Biochemist: The target is a bacterial aspartate/homoserine dehydrogenase NAD-binding domain-containing protein: MTEHNIAIVGLGRVGTVFLQRMLARREEGVNIVRVAQLSKTDGLKMAEEAGLPTGTIDDIVAEGSGVDVIFDLTGSPDVRQQLREKLAAAGNRHTVIAPESIARLMWTLMETGEDLPEVHAAGGY

The starting binder is a 64-residue minibinder: SARSILRRAFDRWRAREGLSEEEVDRRVERDYEALSAILRDLSPEQRERFVALLETLVDSAERQ

Modelled complex:
């Protein structure tokens, strides 16, 4: 079984729904290494209740090549740029940053017939 | 291929939702364009892992 190590940045409404479905795939080779969210959201509570590591984007970058894909679901160009710069500064040529459009695509692949909501967390990630 | 993975997923959804073949084709092409944008900038190794993730998710949904 191929293992996939992912991280999620942003657990607003979009990120929470995405997290919910990825948790359903934990037994099928999808490992959620860490989630990052600044404010308390339902998604952060869900991650904590599932026993997932939480933290900041720095904590995710510190995982190095232990993360295959970072899903940036914040809707923030500043967050995406920070992730890019931090990975480059760490010399990480392994990890891919996937934008929300890719998360929506993957959502369709997992739960065909329902779209992700259009709403991000109030005040950012 | 990434296109064939997308086709499999949308064909399953078509069966549930009554989508036409034409609508499935349209959605596959739209989503493949989005994937191509990210895949273009990836190394061969990154691309292989990324496509493997897509396949895992589709295979998981098919086992439902």
């Amino acid at each position: 079984m191929t293992e996939h190590n992912i991280a999620i940045v942003g657990l607003g409404r979009v990120g929470t729904v995405f997290l919910q479905r990825m948790l359903a795939r934990r037994e099928e080779g999808v490992n959620i290494v860490r989630v990052a969210q600044l404010s308390k959201t339902d998604g952060l509570k869900m991650a904590e209740e599932a026993g997932l590591p939480t933290g900041t984007i720095d904590d995710i970058v510190a995982e190095g090549s232990g993360v295959d894909v970072i899903f940036d679901l914040t809707g923030s160009p500043d967050v995406r740029q920070q992730l890019r710069e931090k990975l480059a500064a760490a010399g990480n040529r392994h990890t891919v940053i996937a934008p929300e459009s890719i998360a929506r695509l993957m959502w369709t692949l997992m739960e065909t017939g329902e779209d992700l909501p259009e709403v991000h967390a109030a005040g950012g990630y | 291929s990434a296109r064939s993975i997308l086709r499999r997923a949308f064909d399953r959804w078509r069966a549930r939702e009554g989508l036409s073949e034409e609508e499935v084709d349209r959605r596959v092409e739209r989503d493949y364009e989005a994937l191509s944008a990210i895949l273009r900038d990836l190394s061969p190794e990154q691309r292989e892992r990324f496509v493997a993730l897509l396949e895992t998710l589709v295979d998981s949904a098919e086992r439902q």

Where does it sit?

Structural biologist: Its three helices cover a largely nonpolar patch, formed by the target helix carrying Ile102, Leu105, Met106 and Leu109 and the strands carrying Val69 and Val96. Target His4, Arg25, Glu28, His94 and Glu111 line the rim. All structures and binding outcomes here are predictions, with no measurements behind them. Each variant is compared with its parent, the best design so far.

Biochemist: Say we put L35K into the binder. Gain, loss, or no real change?

Structural biologist: A large predicted loss. Leu35, in the binder's second helix, rests on target Leu105. With lysine there is no reliable model of the complex, probably because a charge is costly against that greasy surface.

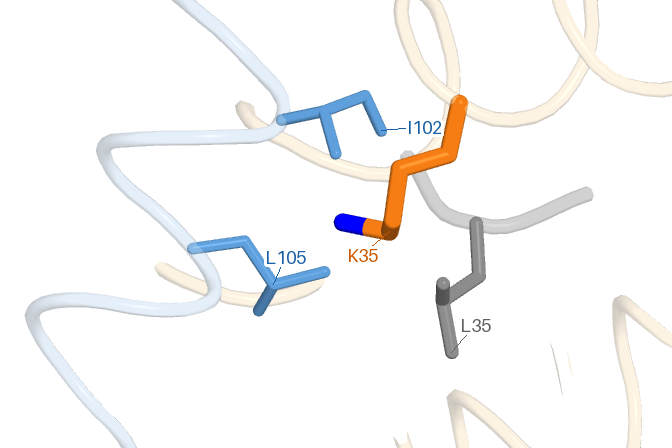
L35K near target Ile102 and Leu105, with the old side chain gray, the new one orange and target residues blue. Dashes in these pictures mark polar contacts in a single prediction; some don't hold up in repeat predictions, and the text doesn't count them.

Biochemist: Does I38F weaken binding?

Structural biologist: No, it is predicted to strengthen it. Ile38, one turn along, packs only against target Ile102. Phenylalanine also reaches Val96, Ala98 and Pro99, though binder Phe50 lets go of Val96. The ring seems to cover nonpolar surface that isoleucine cannot reach. This becomes the parent.

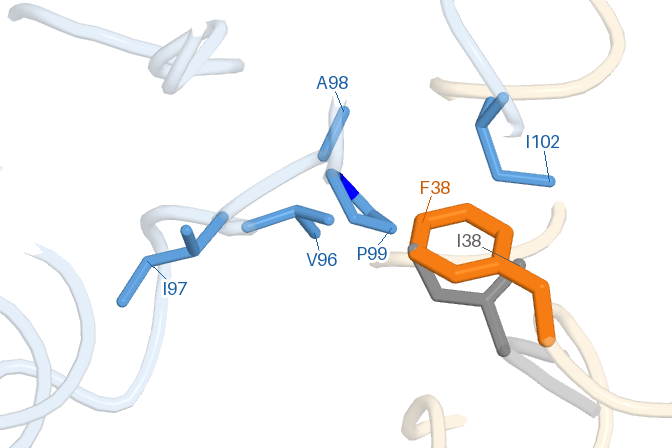
I38F beside target Val96, Ala98, Pro99 and Ile102.

Biochemist: Do F50Y and A61S together improve or spoil binding?

Structural biologist: They spoil it in the prediction. Both lie in the third helix. Tyr50 keeps phenylalanine's contacts with target Val69, Ile102 and Met106, while Ser61 trades alanine's packing on target Met110 for hydrogen bonds to its backbone and to Arg25. Burying a hydroxyl may cost more than it returns, but neither change can be blamed separately.

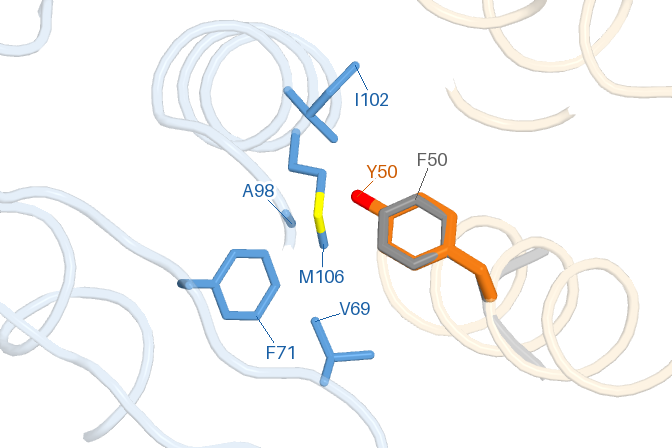
F50Y among target Val69, Phe71, Ile102 and Met106.

Biochemist: Is E17D a gain or a loss?

Structural biologist: Seemingly a wash, as modelled. Glu17, in the first helix, has no lasting target contact, and aspartate only grazes target Thr112. We keep the parent.

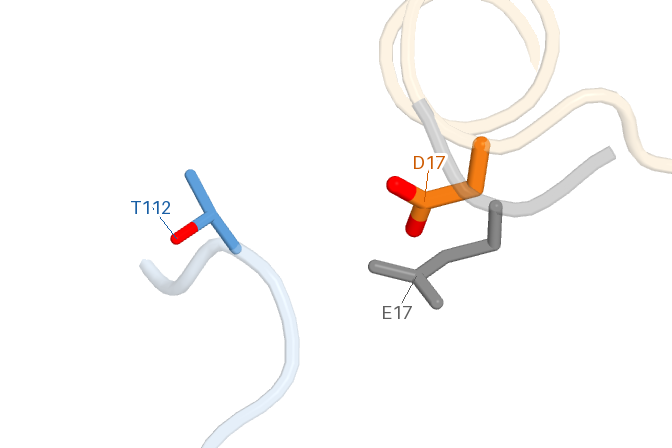
E17D near target Thr112.

Biochemist: Would T56E bind better or worse than the parent?

Structural biologist: About the same, by prediction. Thr56, in the third helix, packs against and hydrogen-bonds to target His4; glutamate leans on target Met1 instead. Elsewhere, binder Gln46 gains a hydrogen bond to the target's Thr95 backbone, and binder Leu57 leaves target Met22. The exchanges may cancel.

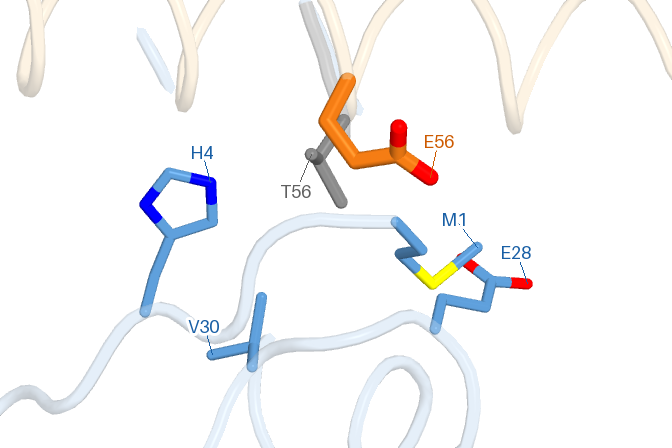
T56E near target Met1 and His4.

Biochemist: Does V58A push affinity up or down?

Structural biologist: Neither way, in the model. Val58, in the third helix, packs on target Leu109, which alanine scarcely reaches. Binder Leu6 and Ala9 also cover that leucine, perhaps making the valine dispensable.

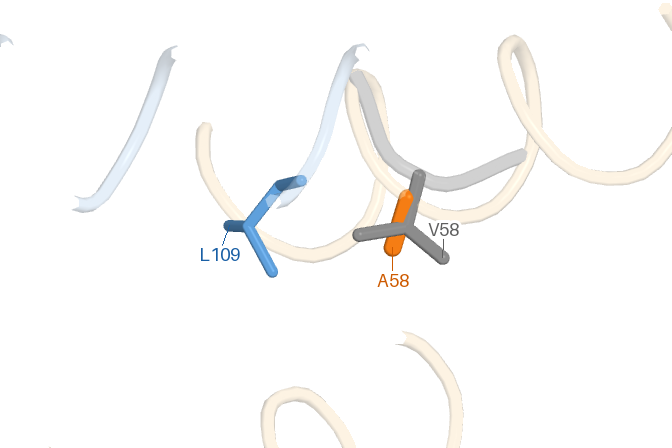
V58A beside target Leu109.

Biochemist: Suppose we make F50I. What happens to binding?

Structural biologist: No real change is predicted. Isoleucine gives up the ring's contacts with target Val69, Ile102 and Met106 and settles against Val96. The position apparently accepts a nonpolar side chain without a ring. Phe50 stays.

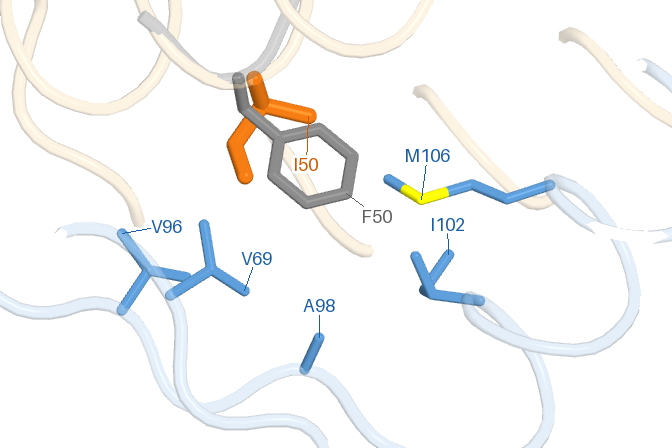
F50I among target Val69, Val96, Ile102 and Met106.

Biochemist: Do L54Y and L57H together weaken binding?

Structural biologist: Yes, the predicted loss is large. In the parent's third helix, Leu54 packs on target Met106, and Leu57 on Met22 and Met110. The variant has no dependable docked structure. Rigid, more polar rings probably fit poorly among these methionines, though either change could be responsible.

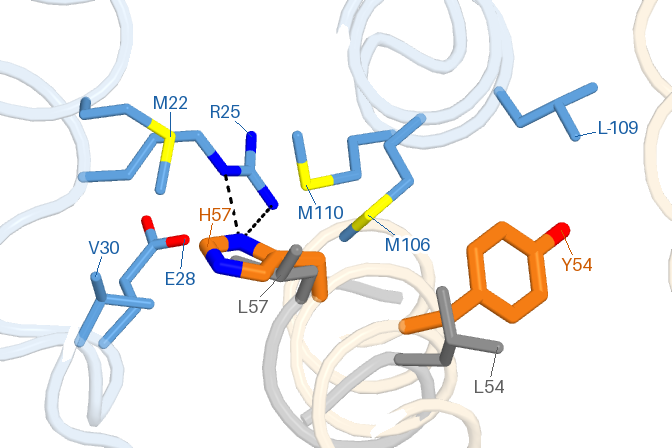
L54Y and L57H near target Met22, Met106, Leu109 and Met110.

Biochemist: Does Q46A tend to improve or spoil binding?

Structural biologist: It is predicted to do neither. Gln46, early in the third helix, hydrogen-bonds to the target backbone at Arg93 and His94 and packs on His94 and Val96. Alanine just brushes Val96. Exposed hydrogen bonds may be worth little because water can replace them.

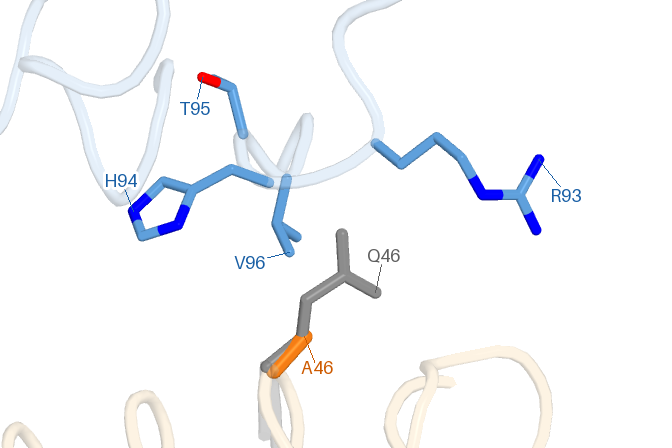
Q46A beside target Arg93, His94 and Val96.

Biochemist: Gain or loss for Y32H?

Structural biologist: Neither, according to the model. At this second-helix position, neither tyrosine nor histidine holds a target contact. A salt bridge appears between binder Arg16 and target Glu111, without evident benefit. The parent stands.

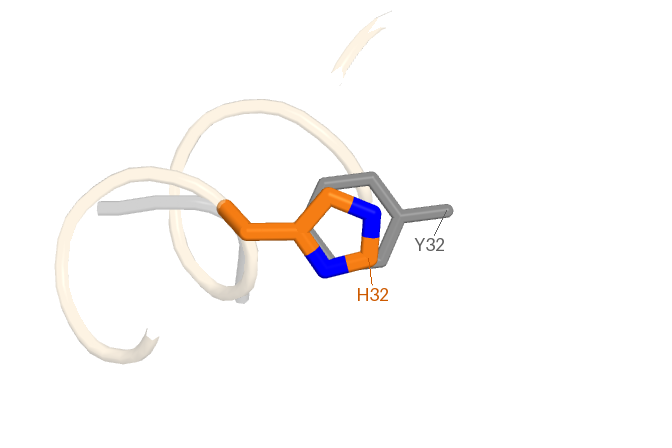
Y32H, with no target residue close enough to be drawn.

Biochemist: Is A52M better or worse than the parent?

Structural biologist: Predicted binding is about level. Ala52, in the third helix, hardly meets target His4, whereas methionine reaches Thr2. Packing at the target's chain end seems to add little.

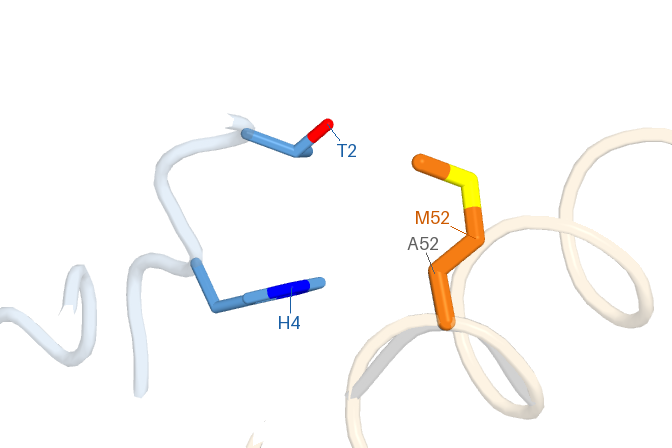
A52M near target Thr2 and His4.

Biochemist: Do F38M and R49H together move affinity up or down?

Structural biologist: Down, in the prediction. Met38 keeps target Ile102 but loses Val96, Ala98 and Pro99. In the third helix, Arg49 hydrogen-bonds to and packs on target His94; His49 bonds to that residue's backbone and packs on Asp68, His94 and Val96. Given the I38F result, I suspect the missing ring, but the histidine may contribute.

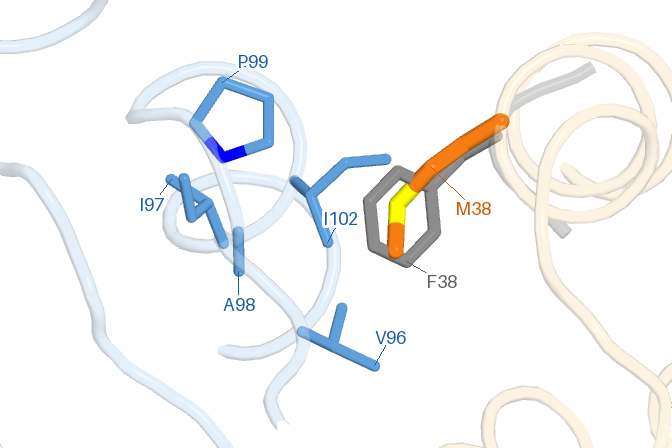
F38M beside target Val96, Ala98, Pro99 and Ile102.

Biochemist: Say we introduce W13M with L42Y. Gain, loss, or no real change?

Structural biologist: A predicted gain. Trp13, in the first helix, hydrogen-bonds to the target's Thr112 backbone and touches Gly113; methionine packs on Thr108 instead. In the loop after the second helix, Tyr42 keeps leucine's contact with target Val96 and adds a hydrogen bond to the Ile97 backbone. Binder Leu53 also picks up target Val69 and Phe71. The credit cannot be divided, and both changes enter the parent.

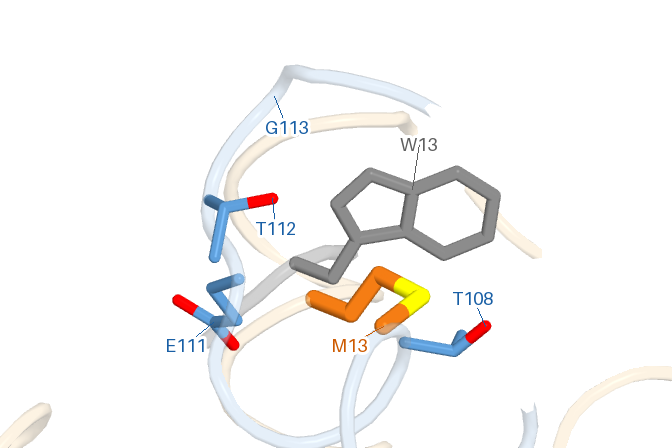
W13M near target Thr108, Glu111, Thr112 and Gly113.

Biochemist: Does S60A weaken binding?

Structural biologist: No, modelled binding strengthens. Ser60, late in the third helix, hydrogen-bonds to target Arg25 and touches Glu28. Alanine packs against both, and binder Gln64 now bonds to Arg25 and the Met110 backbone. Alanine favors helices and may seat this end better. It is carried forward.

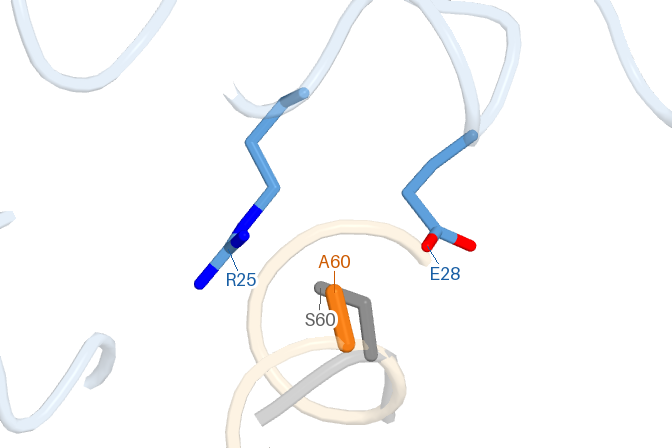
S60A beside target Arg25 and Glu28.

Biochemist: Do R12A and R16K together improve or spoil things?

Structural biologist: They spoil predicted binding. Both arginines, in the first helix, form salt bridges with target Glu111. Ala12 makes no stable contact, and Lys16 only skims target Thr112 despite keeping the charge. Binder Gln64 loses its hydrogen bonds too. The missing bridges are a likely cause, though their shares are unclear.

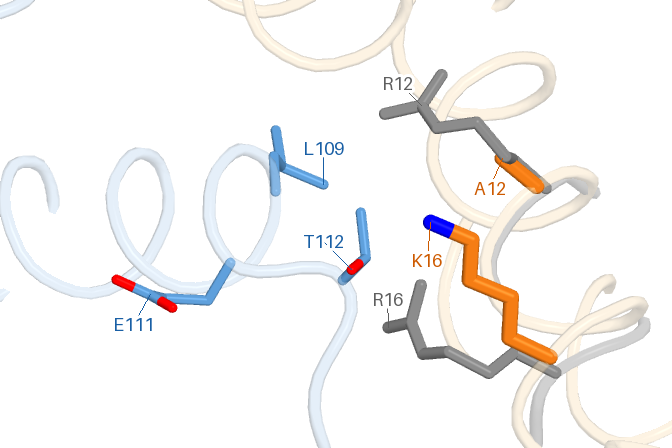
R12A and R16K near target Leu109, Glu111 and Thr112.

Biochemist: Is Y42V a gain or a loss?

Structural biologist: A loss, as computed. Valine still packs on target Val96 but cannot hydrogen-bond to the Ile97 backbone, and binder Leu53 slips off target Val69. That suggests tyrosine's reach and hydroxyl matter in this loop.

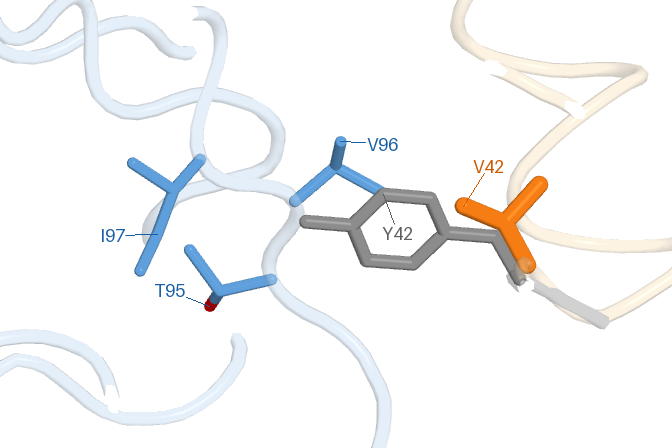
Y42V beside target Val96 and Ile97.

Biochemist: Would A34I with A60E bind better or worse than the parent?

Structural biologist: Worse, by prediction. In the second helix, Ala34 lightly touches target Ile102 and Leu105, while isoleucine packs on Leu105. Glu60 lies against target Arg25 and Glu28 as alanine does, without forming a salt bridge. Binder Gln64 loses its bonds to the target backbone, and binder Leu53 leaves Val69. Repulsion from Glu28 is plausible, as is crowding by Ile34.

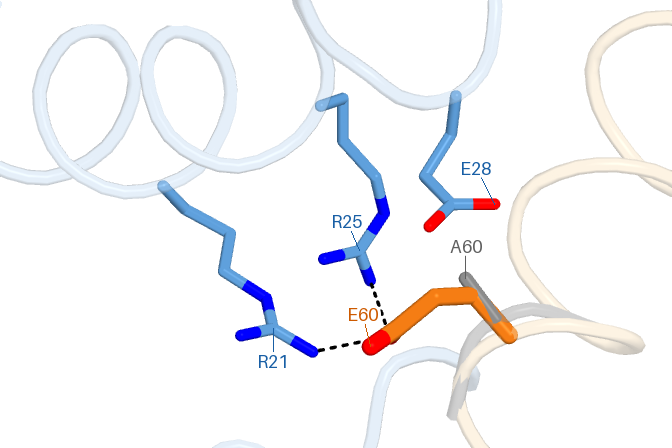
A60E near target Arg21, Arg25 and Glu28.

Biochemist: Does R12L alone push affinity up or down?

Structural biologist: Down, the model says. Leucine loses the salt bridge to target Glu111 and finds no replacement, and binder Met13 comes away from target Leu109 and Glu111. As with the variant containing R12A, this suggests that Arg12 helps hold the first helix against the target.

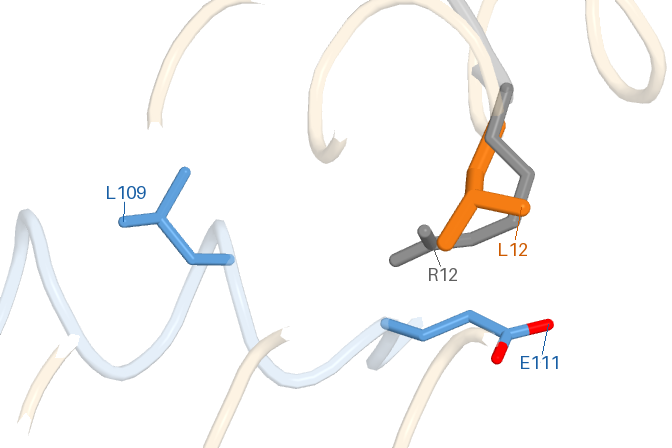
R12L near target Leu109 and Glu111.

Biochemist: Which design comes out best overall?

Structural biologist: The one carrying W13M, I38F, L42Y and S60A. It is predicted to bind far better than the starting design, with a confidently modelled interface.

Its sequence is: SARSILRRAFDRMRAREGLSEEEVDRRVERDYEALSAFLRDYSPEQRERFVALLETLVDAAERQ

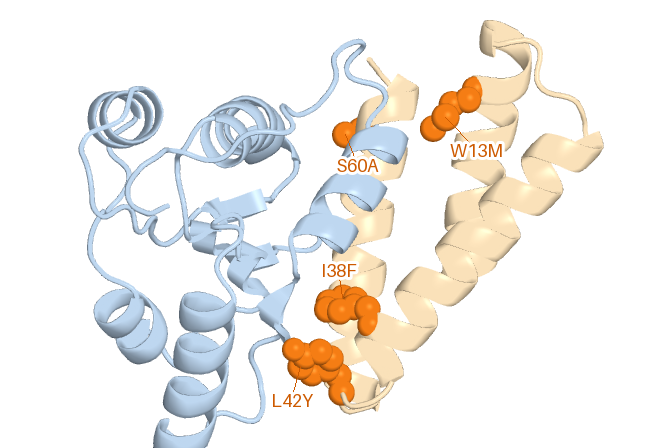
The final complex, with the target pale blue, the binder pale orange and side chains that differ from the start as orange spheres.

Biochemist: So what does this target want from a binder?

Structural biologist: The predictions favor a nonpolar center: binder Leu35 on target Leu105, an aromatic ring at 38 spanning target Val96 to Ile102, phenylalanine or isoleucine at 50, and leucines at 54 and 57 against the target's Leu109 and nearby methionines. Around it, they favor Tyr42 reaching the target's Ile97 backbone, alanine at 60, and Arg12 paired with target Glu111. Binder Met13 and Arg16 fit too, though neither is changed alone.

Binder positions 17, 32, 46, 52, 56 and 58 tolerate the replacements tried, with no predicted gain. The models argue against a charge at 35, valine at 42 and removing Arg12. Less certainly, because the changes come in pairs, they also disfavor polar rings at 50, 54 and 57, methionine at 38 and an acid at 60.